# Shaping a minibinder for a bacterial enzyme

The target is a bacterial enzyme of the catechol 2,3-dioxygenase-like lactoylglutathione lyase family.

Target sequence: MEISGIAHIQITVNDLQQAMPFYESVLGFMGMQPVVKAPNGLYMIGGKTAVALTRSSSAHRETPFDQRRIGLHHLCFRAKAAEDIDALYEFLVEKGVTIVHPPEEGDWAPGYYSLLFEDPEGIRLEVNFVPGKGHFANLEQLPLKTLPGYEHYPE

Starting binder: SFSFDDLTPEQQAVLRNLAERYGDALRIDVGDVERLTLREAINLAMAFLSDDGDDVSGVEEFFRDPEFTEADGIQTLENMLNVIARRIGLN

Here is the predicted structure of the unmutated complex.
Amino acid sequence: MEISGIAHIQITVNDLQQAMPFYESVLGFMGMQPVVKAPNGLYMIGGKTAVALTRSSSAHRETPFDQRRIGLHHLCFRAKAAEDIDALYEFLVEKGVTIVHPPEEGDWAPGYYSLLFEDPEGIRLEVNFVPGKGHFANLEQLPLKTLPGYEHYPE
Amino acid sequence: SFSFDDLTPEQQAVLRNLAERYGDALRIDVGDVERLTLREAINLAMAFLSDDGDDVSGVEEFFRDPEFTEADGIQTLENMLNVIARRIGLN
Repeated sequence: MEISGIAHIQITVNDLQQAMPFYESVLGFMGMQPVVKAPNGLYMIGGKTAVALTRSSSAHRETPFDQRRIGLHHLCFRAKAAEDIDALYEFLVEKGVTIVHPPEEGDWAPGYYSLLFEDPEGIRLEVNFVPGKGHFANLEQLPLKTLPGYEHYPE
Repeated sequence: SFSFDDLTPEQQAVLRNLAERYGDALRIDVGDVERLTLREAINLAMAFLSDDGDDVSGVEEFFRDPEFTEADGIQTLENMLNVIARRIGLN
């Protein structure tokens, strides 16, 4: 058995009226399109997945998001090119979105490039790009000294 | 209430195309496209989006919510038809 990926992510938010314009705008910039846009939520499709928003129950309406609490730590989307991450950053800055860190190379894989930001309630969102096949591309053909793995990858 | 005549010409063309593609599977007569219920029209659009690789199954929960009105359903149909129009090259 093999899955094709995550079919959809449904995010519970406390203030749906605040969150819906944010997600519609940001996910729309990333090429997703709304199919449900209603008082009870948002459902956007794109990239063979979906992102949905629904309102928290009244019993939980006062509980803030915290990425170190059991549940969601962050959500990461994969861009097709590093330039897409730079363009998204400019858009987010123009919209006044809270940036956790600007586009930067990371230590997770050779050429890993990512941007991290927050929704209005502090839910952590990442968009990354990883060139080639990532860490494990052609492992049988790579000398060990060429696997430090990060921005210091020898030529 | 929902009326086919209130859709744009592009949306109407998409819905006719969907009725041709999926009408038999959903037991919808192509000749009755102008008389479709809102739910039948949404089902045609969902059939295309699902066949094209999207997951639209999660929308059903929103439809069942008492807060979701017929006007919201009409907007959902229009949103789906607009997405489909872009994918099949009608806009």

All structures here, and all verdicts on whether binding rises, falls or holds, are computed rather than measured.

## Helix 4 and the F62 site

Problem: In the binder's helix 4, M80 rests on target V35 and R87 grazes target I45. Is the M80Y/R87L mutant predicted to bind less or more avidly than the starting baseline?

Solution: Less avidly. Y80 still meets V35, while L87 has no lasting contact. A rigid ring may fit worse than flexible methionine, but either replacement could be responsible.

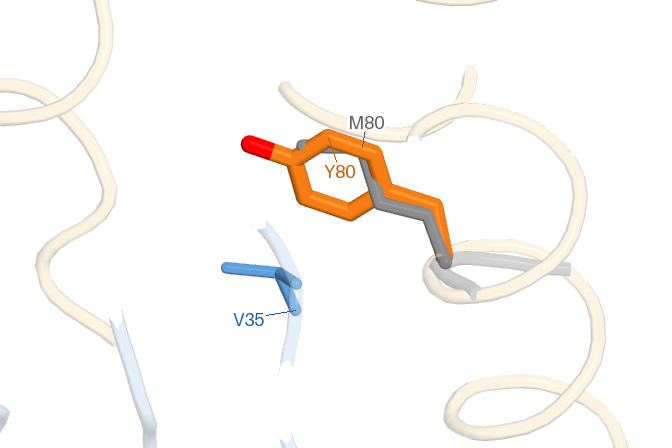
M80Y beside target V35, with the old side chain gray, the new one orange and the target blue. Each close-up shows one of several predicted models, with close polar atoms joined by dashes; the description keeps to bonds found in a majority of the models.

Problem: Binder loop residue D65 touches target N40. Imagine combining D65N with M80R, beside target V35. How would predicted affinity compare?

Solution: Far lower, with no reliable placement on the target. Charge against a hydrophobic valine is one plausible cause.

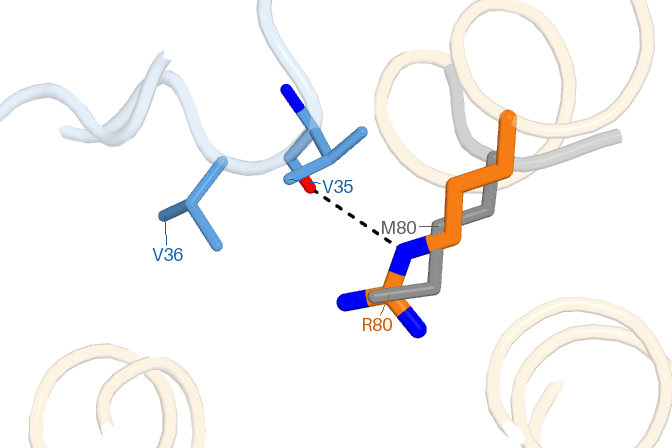
M80R beside target V35 and V36.

Problem: The binder's L49 (helix 2) touches target I45. Its F62 (helix 3) nestles among target V36, N40, G41, Y43, A52 and L53. Is L49F/F62W a stronger binder in the prediction?

Solution: No, far weaker, and its docking is uncertain. The larger side chains may crowd the interface.

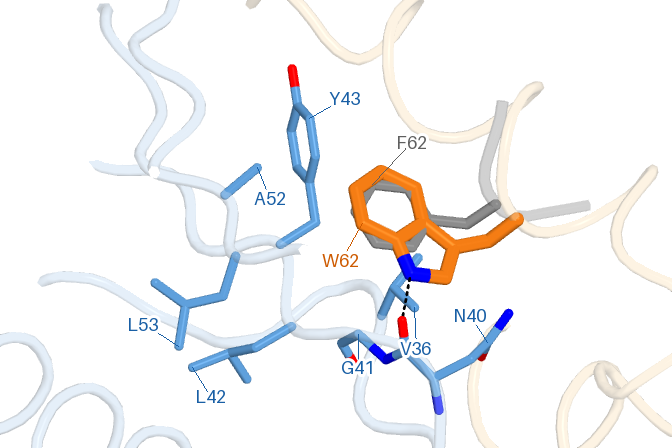
F62W among target V36, N40, Y43 and L53.

Problem: Binder loop residue D54 lies against target I45. Does D54P, with F62R in the pocket by target V36, weaken predicted binding?

Solution: Yes, greatly, and no convincing complex emerges. Proline may strain the loop, and arginine would bring charge into a largely nonpolar site.

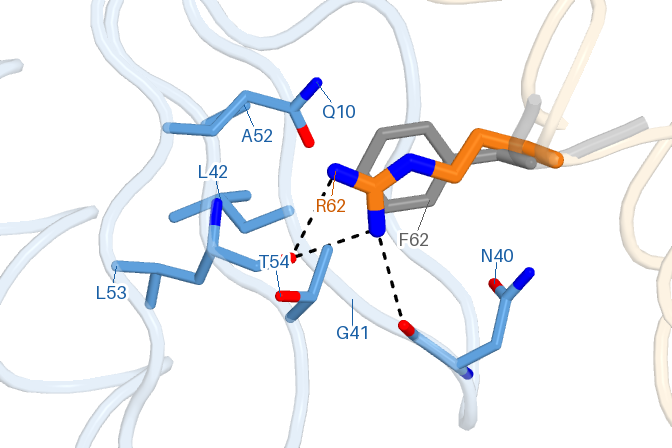
F62R near target Q10, N40 and L53.

Problem: The binder's F68, in a loop, touches target A38 and N40, and its V83 (helix 4) meets target Q33. Is F68M/V83I expected to harm binding?

Solution: No, it is likely neutral, so the baseline stays. M68 only brushes target V36 and N40, while I83 adds target I45 and helix 4 gains contacts with target V35. Gains and losses may cancel.

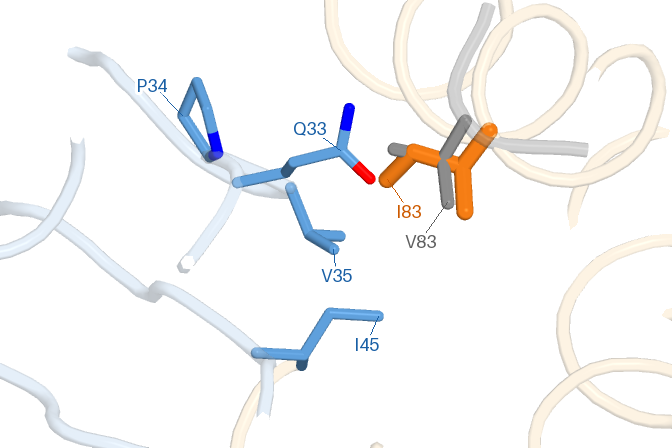
V83I beside target Q33 and I45.

Problem: The binder's N79 (helix 4) rests on target V35. With N79E and the pocket replacement F62L, is the mutant predicted to bind less or more avidly?

Solution: About equally, and neither replacement is kept. L62 holds target V36, N40 and G41 but loses Y43, A52 and L53. A salt bridge from E79 to target K37 may compensate.

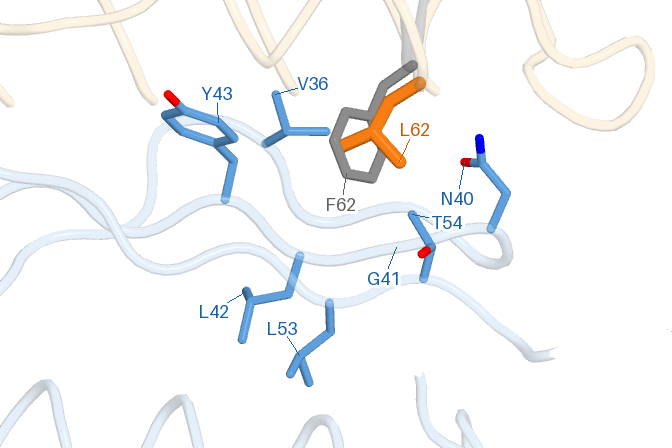
F62L among target V36, N40, G41 and Y43.

## The loop before helix 3 and its neighbours

Problem: Binder D54 touches target I45, and T76 (helix 4) skims target V35 and V36. Imagine the baseline with only D54M/T76L. How would computed affinity compare?

Solution: It is lower. M54 keeps I45 and L76 settles against V35, but binder F62 loses target A52. Extra bulk may shift how the binder sits.

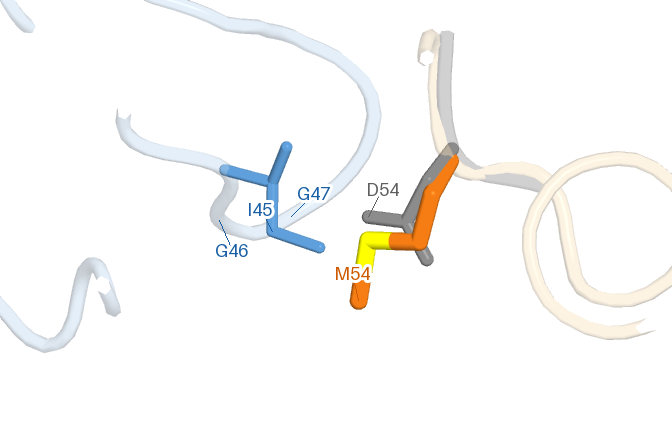
D54M beside target I45, G46 and G47.

Problem: Binder D55, in the loop, touches target A7 and hydrogen-bonds to H8. Binder V59 (helix 3) meets target V36 and Y43. Is D55V/V59L predicted to be stronger?

Solution: No, weaker. L59 adds target V35 and V55 keeps A7, but valine's side chain cannot hydrogen-bond to H8. That loss may outweigh the added packing and new hydrogen bonds elsewhere.

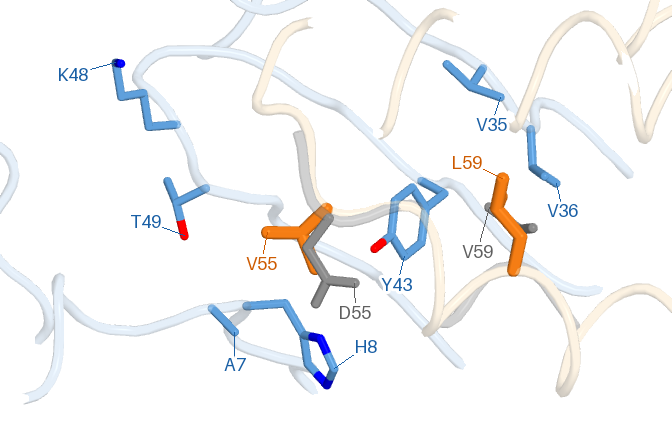
D55V and V59L with target A7, H8, V36 and Y43.

Problem: Binder loop residue V56 grazes target Y43 and I45, while F62 fills its pocket. Does V56W/F62E weaken modelled binding?

Solution: Yes, severely, leaving no trustworthy bound structure. Burying glutamate is probably costly, though the bulky tryptophan may contribute.

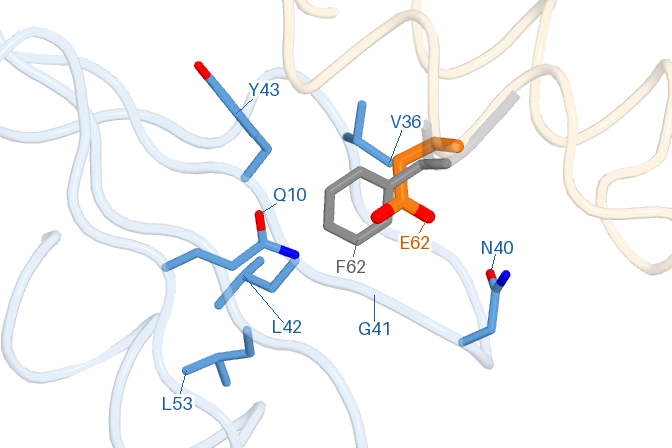
F62E among target V36, N40, Y43 and L53.

## From target P34 to N40

Problem: On binder helix 4, Q75 has no lasting contact and N79 touches target V35. Is Q75E/N79L expected to harm binding?

Solution: No, it is likely beneficial and becomes the baseline. L79 covers target P34 and V35, and E75 just reaches target K37, although binder F68 loses target N40. Leucine plausibly suits this nonpolar patch, and charge attraction may help.

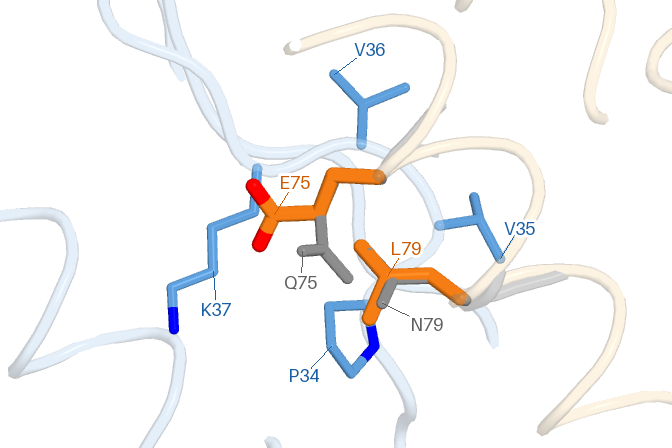
N79L and Q75E beside target P34, V35 and K37.

Problem: Binder F62 now also reaches target T54, though no longer Y43, and binder loop residue E67 touches target P39 and N40. Is F62V/E67M predicted to bind less or more avidly?

Solution: Far less avidly. V62 retains only target V36 and a backbone hydrogen bond to N40, while M67 loses P39. Valine is probably too short for the pocket.

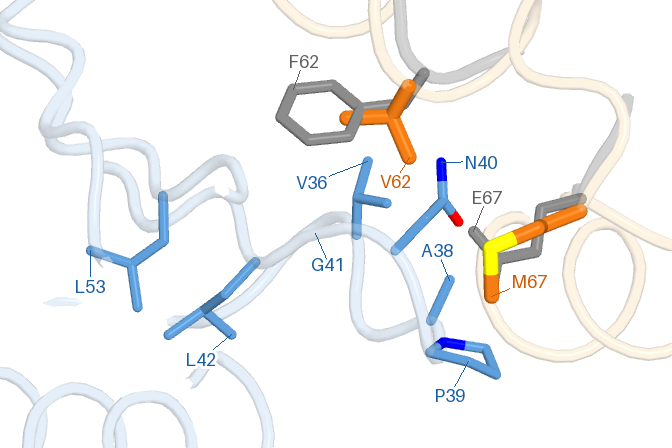
F62V and E67M with target V36, P39, N40 and L53.

Problem: Binder N43 (helix 2) has no regular target partner, and T76 skims target V35 and V36. Imagine making only N43D/T76S. How would predicted affinity compare?

Solution: It is higher, and both replacements are kept. S76 hydrogen-bonds to the backbone of V35, binder F62 regains target Y43, and D43 stays unengaged. A small hydroxyl side chain may approach this strand more easily than threonine or leucine.

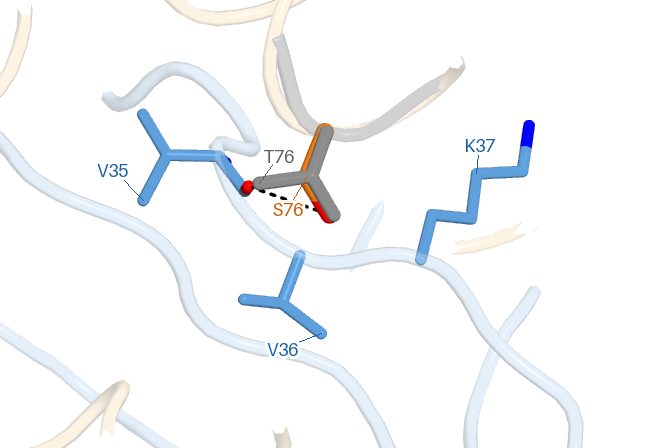
T76S beside target V35, V36 and K37.

## Helix 4 along target Q33 to V35

Problem: Binder V83 lies against target Q33, and binder R86 hydrogen-bonds to it. Is V83I/R86E predicted to be a stronger binder?

Solution: Yes, and it becomes the baseline. I83 and E86 keep those roles, while binder G58 gains a backbone hydrogen bond to target Y43 and F68 recovers target N40. The pair may seat the whole binder better.

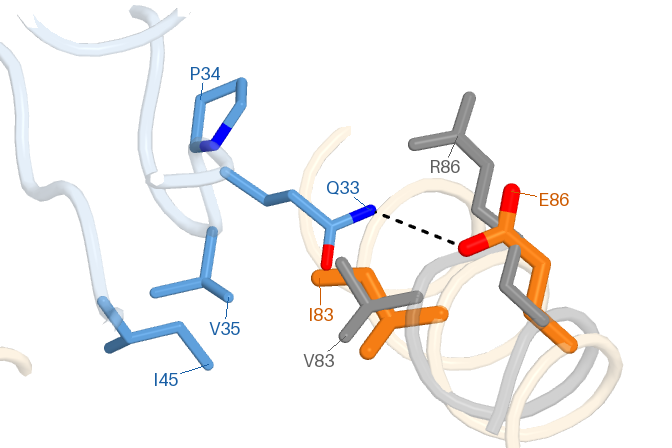
V83I and R86E near target Q33 and I45.

Problem: Binder G23 (helix 1) has no lasting contact, and I83 touches target Q33. Does G23P/I83V weaken computed binding?

Solution: Yes. P23 stays unengaged and V83 keeps Q33, but binder D55 and G58 each lose a hydrogen bond to target Y43, and F68 loses target N40. Either a helix-straining proline or the shorter valine could be responsible.

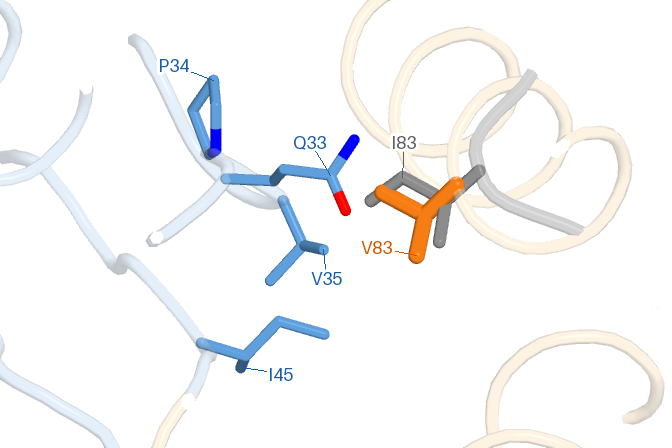
I83V beside target Q33 and V35.

Problem: Binder F63 (helix 3) brushes target V36. Is F63L, with I83V beside target Q33, expected to harm binding?

Solution: Yes, it is likely harmful. L63 loses V36 and V83 keeps Q33. Binder D55 gains packing against target H8, but the same Y43 and N40 contacts disappear, suggesting a shifted fit.

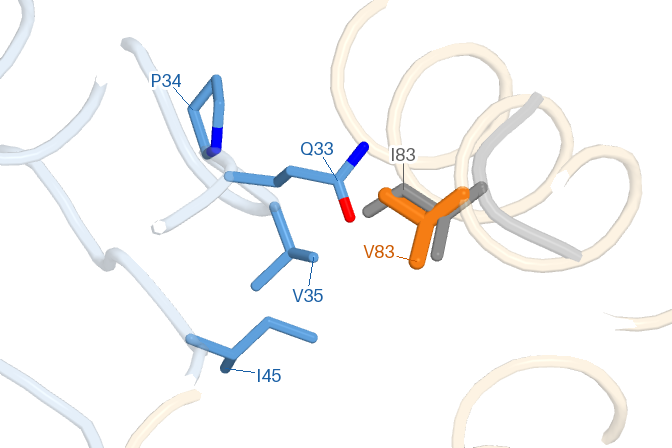
I83V near target Q33 and P34.

Problem: Binder D51 (helix 2) lacks a regular target partner. With D51E, and I83V at target Q33, is the mutant predicted to bind less or more avidly?

Solution: Less avidly. E51 finds no partner, V83 keeps Q33, and binder D55 loses its side-chain hydrogen bond to target Y43. I83V is common to these three setbacks, which suggests isoleucine matters, though it is never changed alone.

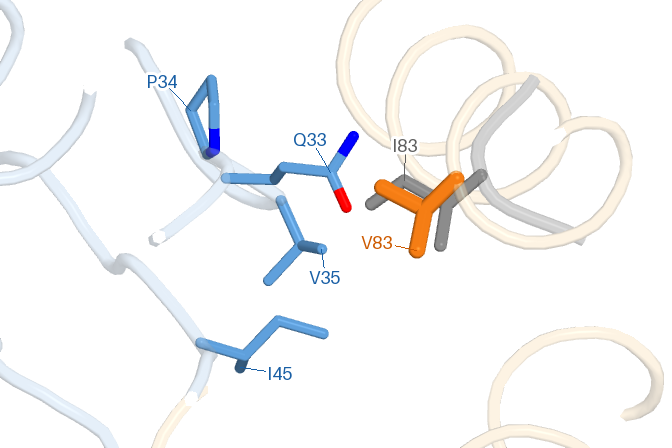
I83V with target Q33 and I45.

Problem: Binder F68 touches target A38 and N40, and binder E86 hydrogen-bonds to target Q33. Imagine F68Y/E86L. How would modelled affinity compare?

Solution: It is lower. Y68 keeps both contacts, whereas L86 only grazes Q33. The missing hydrogen bond is the likelier cause.

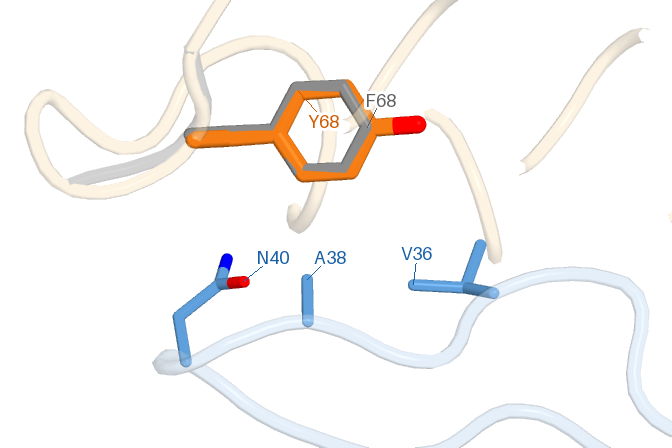
F68Y beside target V36, A38 and N40.

Problem: Binder loop residue I28 has no lasting contact, while L79 covers target P34 and V35. Is I28L/L79N predicted to be stronger?

Solution: No, far weaker. L28 stays unengaged, N79 hardly reaches the patch, and binder D55 and G58 each lose a hydrogen bond to target Y43. Lost hydrophobic packing probably matters, though I28L could disturb the fold.

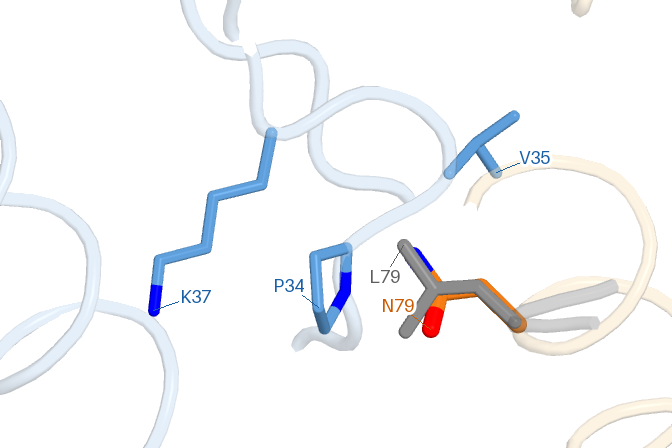
L79N beside target P34, V35 and K37.

## The whole interface

The best design carries N43D, Q75E, T76S, N79L, V83I and R86E. It is predicted to bind far better than the start, with a confidently modelled interface.

Final binder: SFSFDDLTPEQQAVLRNLAERYGDALRIDVGDVERLTLREAIDLAMAFLSDDGDDVSGVEEFFRDPEFTEADGIESLELMLNIIAERIGLN

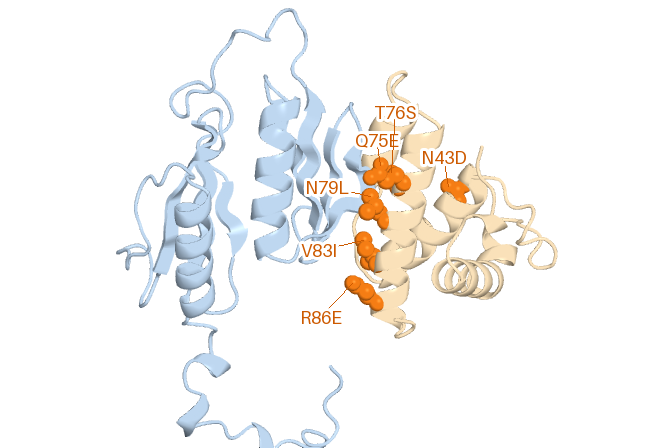
The final complex, with the target pale blue, the binder pale orange and side chains that differ from the start as orange spheres.

The predictions favor a well-sized hydrophobic anchor at binder position 62. Phenylalanine fits, and leucine is tolerated alongside N79E. Around it, they favor keeping binder L49 against target I45, V59 against target V36 and Y43, and D55 hydrogen-bonded to target H8 and Y43. Binder E61 and E67 add polar links to target Q10 and R55, respectively.

Along helix 4, they favor a small serine at 76 for the backbone of target V35, leucine at 79 and methionine at 80 over the target's P34–V35 patch, and isoleucine at 83 with a hydrogen-bonding glutamate at 86 against target Q33.

They disfavor charged, much smaller or larger residues at binder position 62, tyrosine or arginine at 80, and nonpolar replacements at 55 or 86. Because every mutant pairs two replacements, each of these single-position preferences remains an inference.